The target is the NlpE C-terminal OB domain-containing protein from Sutterella.

Target sequence: MKNASRISIAALCAAAALGLAGCNSPSSGTAPEAAPVQVQAQDLTPMQKAAGVYAGELPCADCSGIRTTLYLRANGVYTRISEYVGRDTFEDGGQWTIDEKGVVTMTPAVKGGQPSLARVEEGAVRLLNADGDAVEGPMADLYVLKKDQ

Starting minibinder: GKMRKLYYVLIIDKNGDIVPFASPYKEFEDYYDEDNGLYMASYSVEAESKEEAIKLAIEEYKNR

Folding the sequences together gives this model.
């Protein structure tokens, strides 16, 4: 195989621009990129990739559910809003980090608050227990907060 | 709100990016990590709403 050619990796694209010279005509085949096409997703840090808003309804032992919204900010700050359905809403916040395995640790600012863990998944975070283990079995999908959008 | 209440407000400042939130129920602890540019300053603020309490706490934080 002598060739490893090559072109494969490059093209980030951009070029969704108007292809007057580009993609609409077979005669040219190349679109002039708007020169400032950015390659943004590949330059993001793990924290920047995980940042976003996540929401779901978690199980509640003595109510019908906990409507939870988690804001992971790219600067390492989080806010969490927990609405116990039919009862009060609580807010907490603090700092968060993410390790190389995609495990988020949230350290709350509220006095006496306990750190909590989650794992980043495609379009979601999955809550973990204090040992870093996910809930298993038929209720496992109840412990997932989906990324908004 | 027309009624004034006591709010506990936490200002989290990470390298100048300020994130506030308020609770009428729970106090927060101050925390400062200057080497990482992280400041978590707590305030007790009387206000007619959460939004007012947050604004007042941000002003106080910026003037400290």
């Amino acid at each position: 195989m002598k060739n490893a050619s090559r072109i494969s990796i490059a093209a980030l694209c951009a070029a969704a621009a108007l292809g007057l010279a580009g993609c609409n005509s077979p005669s040219s085949g190349t679109a002039p990129e708007a020169a400032p096409v950015q390659v943004q997703a590949q330059d993001l840090t793990p924290m920047q990739k995980a940042a976003g808003v996540y929401a779901g309804e978690l199980p509640c032992a003595d109510c019908s559910g906990i409507r939870t919204t988690l804001y992971l900010r790219a600067n390492g700050v989080y806010t969490r809003i927990s609405e116990y359905v039919g009862r009060d809403t609580f807010e907490d916040g603090g700092q968060w980090t993410i390790d190389e395995k995609g495990v988020v640790t949230m350290t709350p600012a509220v006095k006496g608050g306990q750190p909590s863990l989650a794992r980043v998944e495609e379009g979601a975070v999955r809550l973990l227990n204090a040992d870093g283990d996910a809930v298993e079995g038929p209720m496992a999908d109840l412990y997932v907060l989906k990324k908004d959008q | 709100g027309k009624m004034r209440k006591l709010y506990y407000v936490l200002i989290i400042d990470k390298n100048g990016d300020i994130v506030p939130f308020a609770s009428p129920y729970k106090e927060f602890e101050d925390y400062y990590d200057e080497d990482n540019g992280l400041y978590m300053a707590s305030y007790s603020v009387e206000a007619e709403s959460k939004e007012e309490a947050i604004k007042l706490a941000i002003e106080e934080y910026k003037n400290r």

All structures and changes in binding described here are computed predictions, not measurements.

## Step 1: binder position 38

Relative to the starting design, is p.Leu38Arg predicted to be a tighter or a looser binder? Looser. The edit swaps a hydrophobic side chain on the binder's fourth strand for a long, positively charged one. Neither version has a reliable placement on the target, so contacts cannot explain the difference. The starting sequence remains the working design, the best so far and the basis for the next edit.

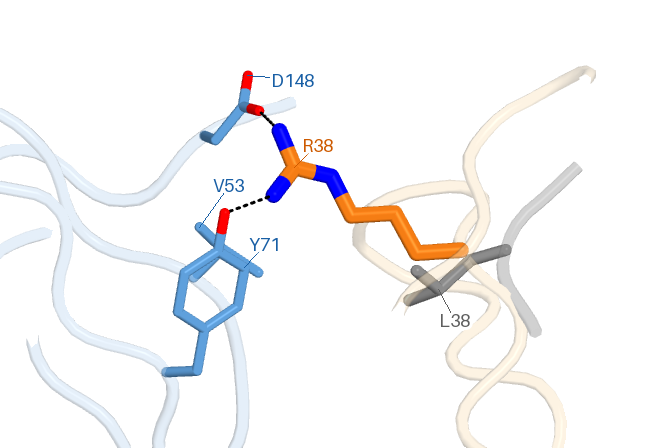
p.Leu38Arg with target Val53, Tyr71 and Asp148; in close-ups the old side chain is gray, the new one orange and the target's residues blue. These views use one predicted model apiece and draw its polar contacts as dashes; a bond that most other predictions lack is treated as absent in the text.

## Step 2: binder positions 17 and 31

If we introduce p.Asp17Glu/p.Tyr31Glu, does predicted binding go down? No, it goes up, and the binder now has a credible position on the target. Glu17, on the second strand, forms a salt bridge with target Arg73 and a hydrogen bond to target Asn75. Glu31, on the third strand, only grazes target Lys111.

Glutamate is one carbon longer than aspartate, which may let the same negative charge reach these partners, though the two edits cannot be credited separately. Both enter the working design.

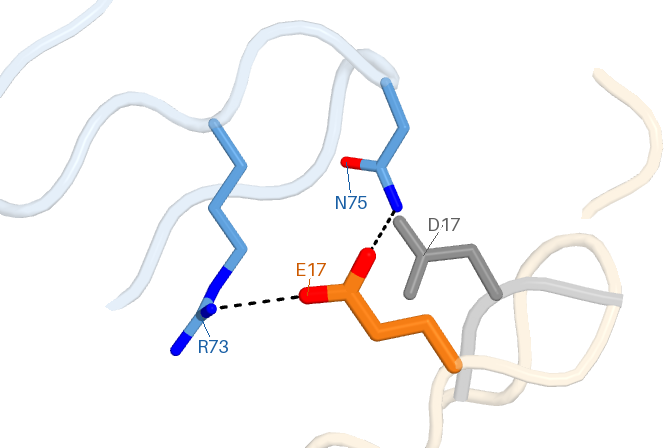
p.Asp17Glu with target Arg73 and Asn75.

## Step 3: binder position 12

After p.Ile12Val, is the binder expected to attach better than before? No, it attaches less well in the model. Ile12, on the first strand, rests against target Val77, Gly93, Gly94 and Ala109. With valine, the binder's placement becomes uncertain.

These target residues have small side chains or none, and the longer isoleucine probably covers them more fully. As this edit comes alone, it shows that the prediction is sensitive to a single carbon here. Ile12 stays.

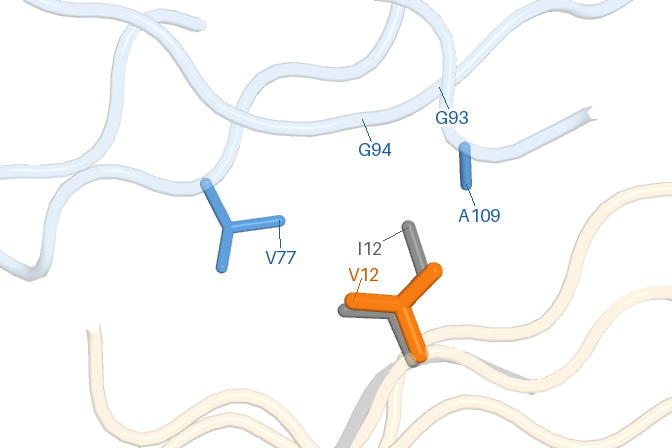
p.Ile12Val laid onto the earlier pose, with target Val77, Gly93, Gly94 and Ala109.

## Step 4: binder positions 14 and 17

Would the binder bind better or worse after p.Lys14Val/p.Glu17Ser? Worse, by prediction. Lys14, on the first strand, lies along target Asn75 and Val77, while Glu17 engages target Arg73 and Asn75. The variant has no dependable docking position.

Both replacements are shorter and uncharged. Serine cannot form the salt bridge, and valine lacks lysine's reach, so either could account for the drop. Neither is kept.

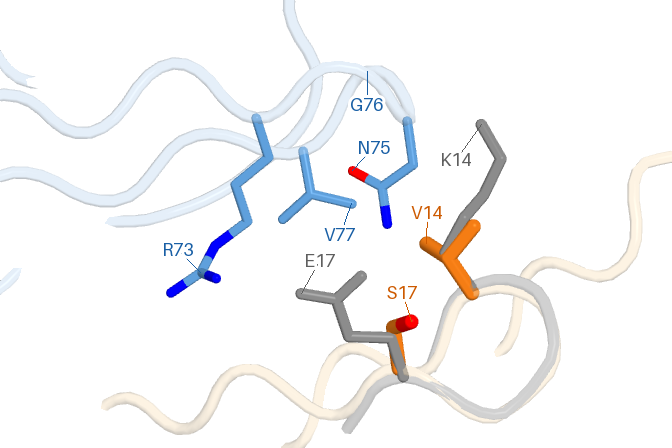
p.Lys14Val/p.Glu17Ser laid onto the earlier pose, with target Arg73, Asn75, Gly76 and Val77.

## Step 5: binder positions 21 and 33

Does p.Phe21His/p.Asp33Ser cost anything in predicted binding? Yes, some is lost. Phe21, on the second strand, covers target Glu91, Asp92 and Gly93, whereas Asp33, on the third, just brushes target Gln95. The model cannot place the variant with confidence.

Glycine leaves the target's backbone exposed, offering a surface for a flat ring. Histidine is smaller and more polar than phenylalanine and may suit it less, although the serine could also contribute. The working design is unchanged.

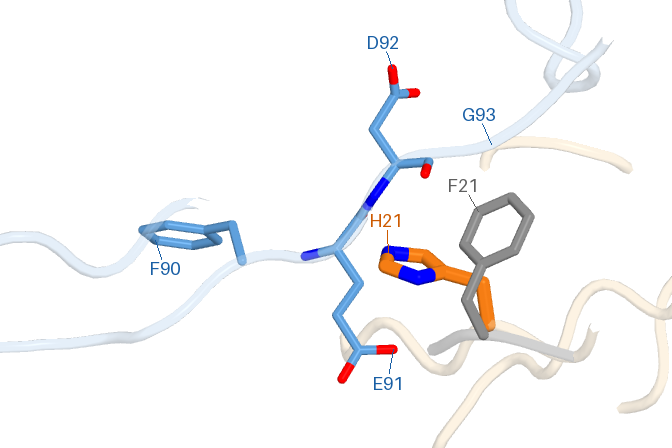
p.Phe21His laid onto the earlier pose, with target Phe90, Glu91, Asp92 and Gly93.

## Step 6: binder positions 10 and 21

Does the p.Leu10Trp/p.Phe21Tyr variant lose affinity for the target? Yes, its predicted affinity falls. Leu10, on the first strand, touches target Ala109, and Phe21 covers target Glu91 through Gly93. No trustworthy arrangement emerges for the variant.

Tryptophan adds considerable bulk, and tyrosine adds a hydroxyl that needs both room and a hydrogen-bond partner. Either might disturb a close fit. Both edits are set aside.

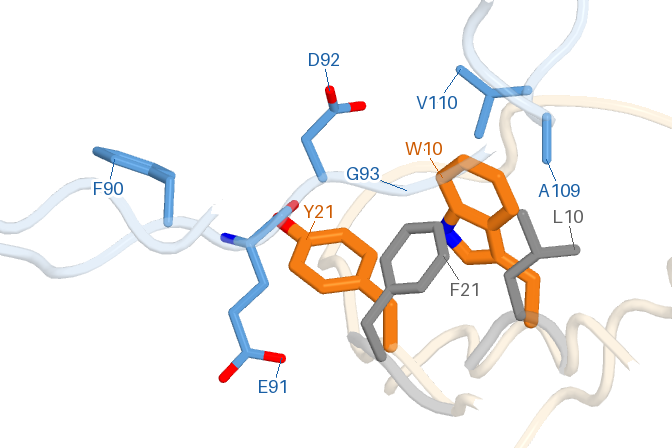
p.Leu10Trp/p.Phe21Tyr laid onto the earlier pose, with target Phe90 through Gly93, Ala109 and Val110.

## Step 7: binder positions 10 and 12

Compared with the working design, is p.Leu10Phe/p.Ile12Lys modelled as tighter or looser? Much looser. Leu10 and Ile12 both meet target Ala109, and Ile12 also covers target Val77, Gly93 and Gly94. After the edits, it is unclear where the binder sits.

Burying lysine's charge against this nonpolar patch would be costly, and phenylalanine may crowd the same area. Their shares of the loss are unknown, and neither goes forward.

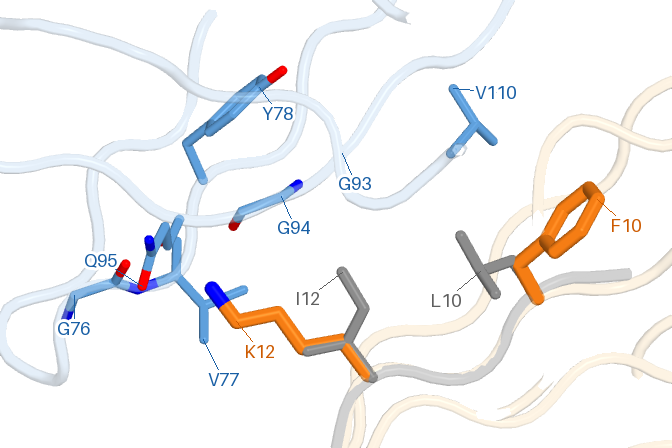
p.Leu10Phe/p.Ile12Lys laid onto the earlier pose, with target Gly76 through Tyr78, Gly93 through Gln95, and Val110.

## Step 8: binder positions 26 and 44

If we make p.Lys26Arg/p.Ser44Glu, does binding drop in the model? No, it is predicted to rise. Lys26, in a binder loop, has no consistent partner, but Arg26 leans against target Val110. Position 44, on the fourth strand, makes no lasting contact before or after.

The binder also shifts. Its Tyr25 leaves target Val110 for Phe90, and its Glu27 settles against target Lys111 with a hydrogen bond between their backbones, while its Ile12 lets go of target Gly94. Arginine's broad, flat end may help seat the loop, but an indirect effect of Glu44 is possible. Both edits join the working design.

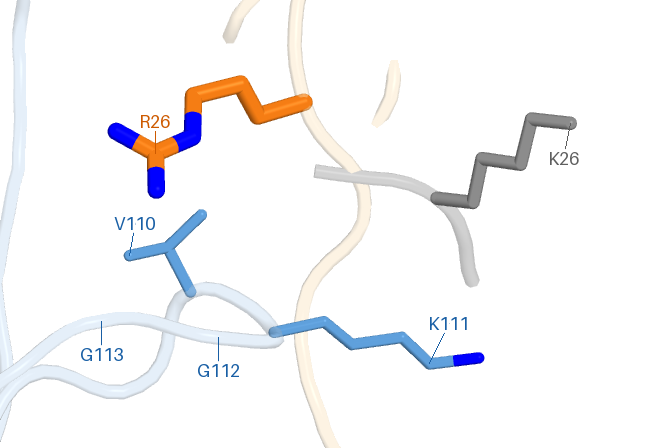
p.Lys26Arg in the new pose, with target Val110, Lys111, Gly112 and Gly113.

## Step 9: binder positions 25 and 27

Is the binder predicted to hold on better after p.Tyr25Met/p.Glu27Asp? No, less well. In the binder loop, Tyr25 hydrogen-bonds to target Asp88 and rests on target Phe90, and Met25 does neither. Asp27 retains the backbone hydrogen bond with target Lys111 but loses Glu27's salt bridge and close packing with it.

As the binder shifts, Arg26 leaves target Val110 and Glu29 loses its backbone bond with target Ala109. Binder Ile12 and Ala22 gain contacts with target Gly94 and Glu91, respectively, but these apparently do not compensate. The loop seems to benefit from the ring, the longer acid or both, and it keeps Tyr25 and Glu27.

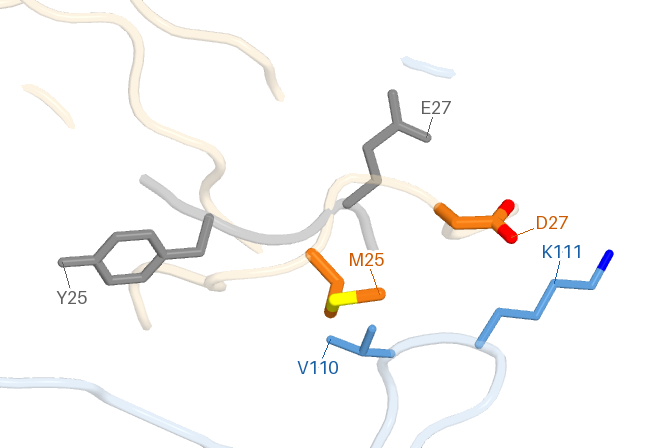
p.Tyr25Met/p.Glu27Asp in the new pose, with target Val110 and Lys111.

## Step 10: binder position 40

Should we expect better or worse binding after p.Met40Ile? Far better, according to the prediction. Met40, on the fourth strand, lies against target Gln95. Ile40 meets target Ala109 instead, and the binder takes up a different pose.

Isoleucine branches next to the backbone, favors strands and is less flexible than methionine, so it may firm up the sheet while offering alanine a compact nonpolar partner. The gain belongs to this edit, but with the whole pose changed it cannot be pinned on that contact. Ile40 is carried forward.

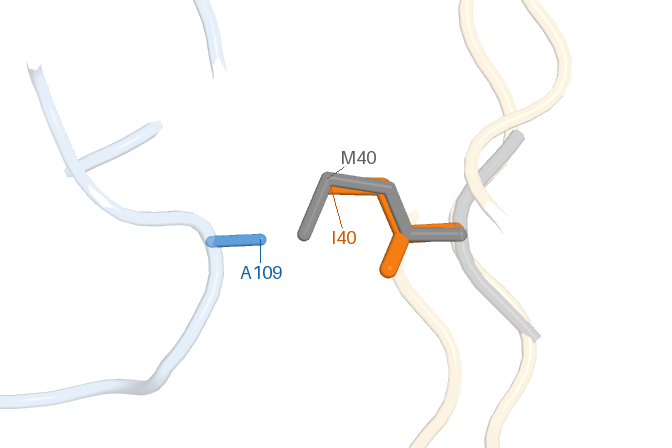
p.Met40Ile in the new pose, with target Ala109.

## Step 11: binder positions 10 and 38

Is there a cost in binding for p.Leu10Val/p.Leu38Met? No, predicted binding holds at about the same level. Val10 gives up leucine's contact with target Ala109 and only skims target Val110. Met38 sits against target Gln95, as Leu38 does.

A shift brings binder Phe21 to target Thr79 and binder Phe28 to target Val110. Binder Lys14 gains a hydrogen bond to the backbone of target Asn75, while binder Glu27 loses one to that of target Lys111. These changes may roughly cancel. The working design stays as it is.

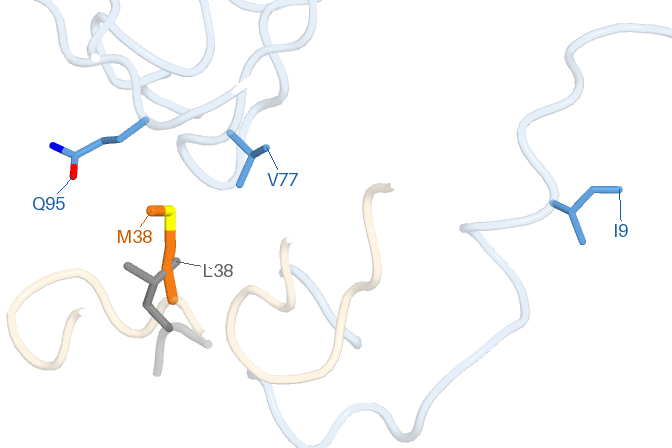
p.Leu38Met with target Ile9, Val77 and Gln95.

## Step 12: binder positions 40 and 50

Is p.Ile40Leu/p.Lys50Gln predicted to lose affinity? Yes, a great deal. Ile40 contacts target Ala109, and Lys50, on the binder's helix, forms a salt bridge with target Glu91. The variant cannot be positioned reliably.

Neutral glutamine cannot replace the charge pairing. Leucine, like the earlier methionine, lacks isoleucine's branch next to the backbone. Either change could be responsible, and both are dropped.

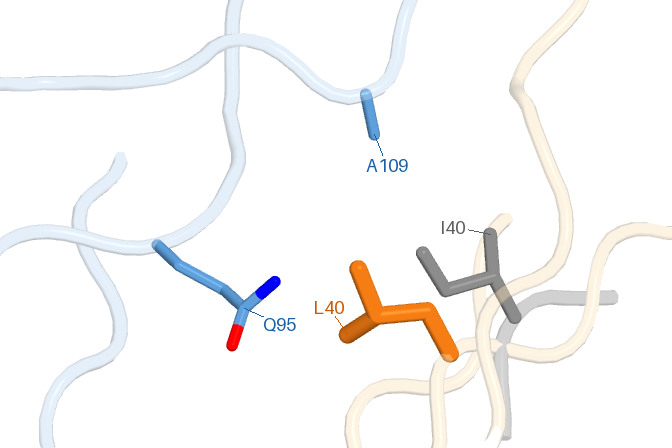
p.Ile40Leu with target Gln95 and Ala109.

## Step 13: binder positions 27 and 38

Next to the working design, is p.Glu27Gly/p.Leu38Val a tighter or a looser binder? It is predicted to be far looser. Glu27 now lies against target Val110 and hydrogen-bonds to the backbone of target Lys111. In the shifted complex, Gly27 has no stable contact, whereas Val38 still meets target Gln95.

Glycine removes the side chain and makes the loop more flexible, so it is the likelier cause, though the shorter valine may matter too. Neither edit is adopted.

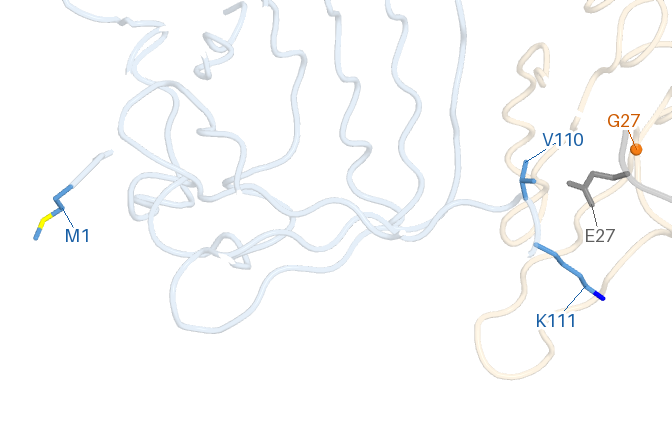
p.Glu27Gly with target Met1, Val110 and Lys111.

## Step 14: binder positions 12 and 22

If we introduce p.Ile12Tyr/p.Ala22Glu, does computed binding fall? Yes, sharply. Ile12 fits against target Val77, Gly94 and Ala109, and Ala22, on the second strand, hydrogen-bonds through its backbone to target Glu91. The variant has no convincing placement.

Tyrosine may be too large for a space that suits isoleucine, and Glu22 would bring a negative charge near the acidic target Glu91. The two effects cannot be separated, and Ile12 and Ala22 remain.

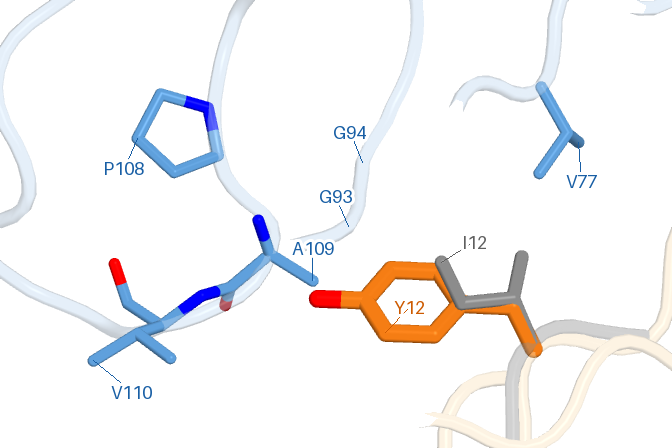
p.Ile12Tyr laid onto the earlier pose, with target Val77, Gly93, Gly94, Pro108, Ala109 and Val110.

## Step 15: binder positions 10 and 28

Does the binder attach better after p.Leu10Ala/p.Phe28Tyr? Yes, it is predicted to. Ala10 gives up leucine's contact with target Ala109. In the loop, Phe28 has no regular partner, but Tyr28 lies across target Ala109 and Val110.

With the accompanying shift, binder Tyr25 moves from target Val110 to Phe90, Arg26 reaches target Val110, and Glu27 pairs its backbone with that of target Lys111. Binder Ile12 loses target Ala109, and binder Ala22 loses its bond to target Glu91. Trimming position 10 may make room for the loop's ring, although neither edit is tested alone. Both enter the working design.

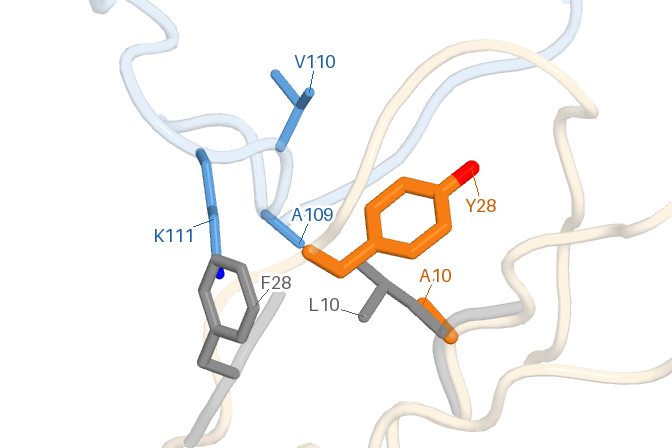
p.Leu10Ala/p.Phe28Tyr in the new pose, with target Ala109, Val110 and Lys111.

## Step 16: binder positions 25 and 29

Would binding be better or worse with p.Tyr25Arg/p.Glu29Asp? Worse, the model suggests. Arg25 keeps tyrosine's contact with target Phe90. Asp29, in the same loop, still touches target Lys111 but lacks Glu29's backbone hydrogen bond with target Ala109. The binder shifts, and its Glu27 loses a salt bridge with target Lys111.

Since backbone bonds do not involve the side chain directly, the loss points to a change in how the loop sits. Either edit could cause that, and neither is retained.

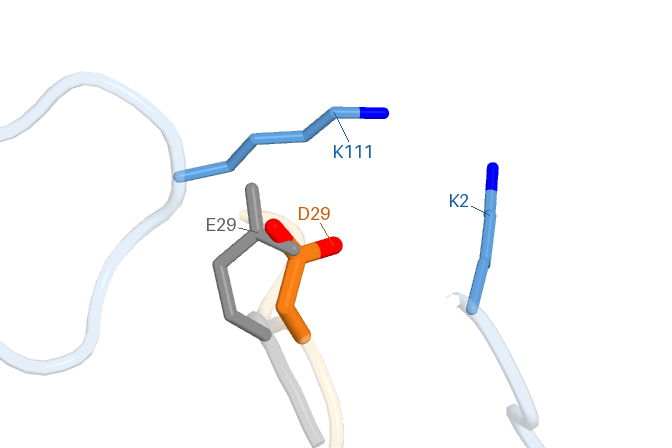
p.Glu29Asp in the new pose, with target Lys2 and Lys111.

## Step 17: binder positions 14 and 17

Does p.Lys14Glu/p.Glu17Asp cost us any binding? Yes, the predicted loss is large. Lys14 runs along target Asn75 and Val77, and Glu17 hydrogen-bonds to target Asn75. Once they are replaced, the binder's position is no longer well defined.

Glu14 reverses a charge and puts another acid near position 17, while aspartate, also present in the starting design, may be too short to reach Asn75. Both explanations are plausible, and the working design keeps Lys14 and Glu17.

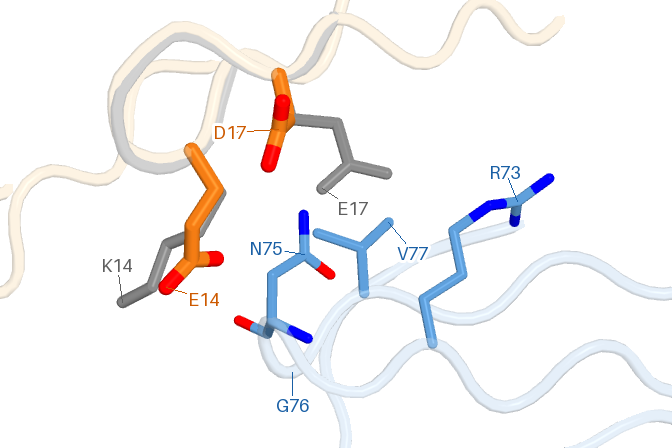
p.Lys14Glu/p.Glu17Asp laid onto the earlier pose, with target Arg73, Asn75, Gly76 and Val77.

## The resulting design

The best design overall is the one from step 15, carrying p.Leu10Ala/p.Asp17Glu/p.Lys26Arg/p.Phe28Tyr/p.Tyr31Glu/p.Met40Ile/p.Ser44Glu. It is predicted to bind far better than the starting design, and its interface is modelled with confidence.

Final sequence: GKMRKLYYVAIIDKNGEIVPFASPYREYEDEYDEDNGLYIASYEVEAESKEEAIKLAIEEYKNR

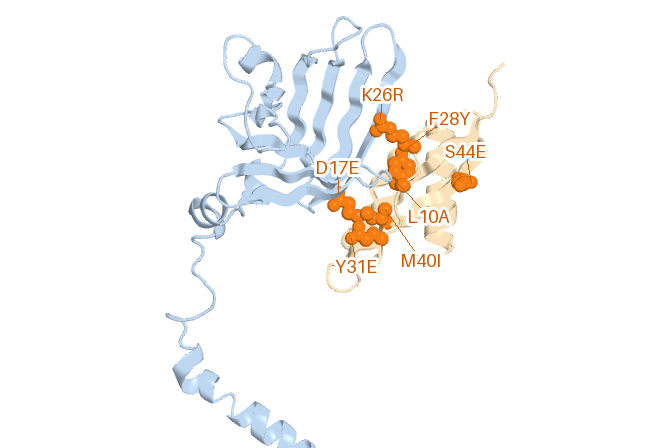
The whole final complex, with the target pale blue, the binder pale orange and the side chains that differ from the start as orange spheres.

## What the predictions favor

Against the target's strands, the predictions favor close-fitting nonpolar side chains. Binder Ile12 covers target Val77 and Gly94, Val19 meets target Arg73 and Val77, Phe21 spans target Thr79 and Glu91 through Gly93, and Leu38 touches target Gln95. Long side chains line the edges, with binder Lys14 along target Asn75 and Val77, Glu17 hydrogen-bonded to target Asn75, and Lys50 paired with target Glu91.

The binder's loop supplies the rest of the interface. Rings at 25 and 28 meet target Phe90 and the Ala109–Val110 pair, respectively, and Arg26 also rests on target Val110. Glutamates at 27 and 29 flank target Lys111 and make backbone hydrogen bonds with it and with target Ala109. A small residue at binder position 10 suits this arrangement. Isoleucine is strongly favored at 40, although it is not among the final contacts.

The predictions argue against shrinking, enlarging or charging Ile12, placing a large ring at 10, making Phe21 more polar, shortening the glutamates at 17, 27 or 29, and replacing Lys14, Tyr25 or Lys50. Most of these cautions come from paired edits, so the firmest single-residue preferences are isoleucine over valine at 12 and isoleucine over methionine at 40.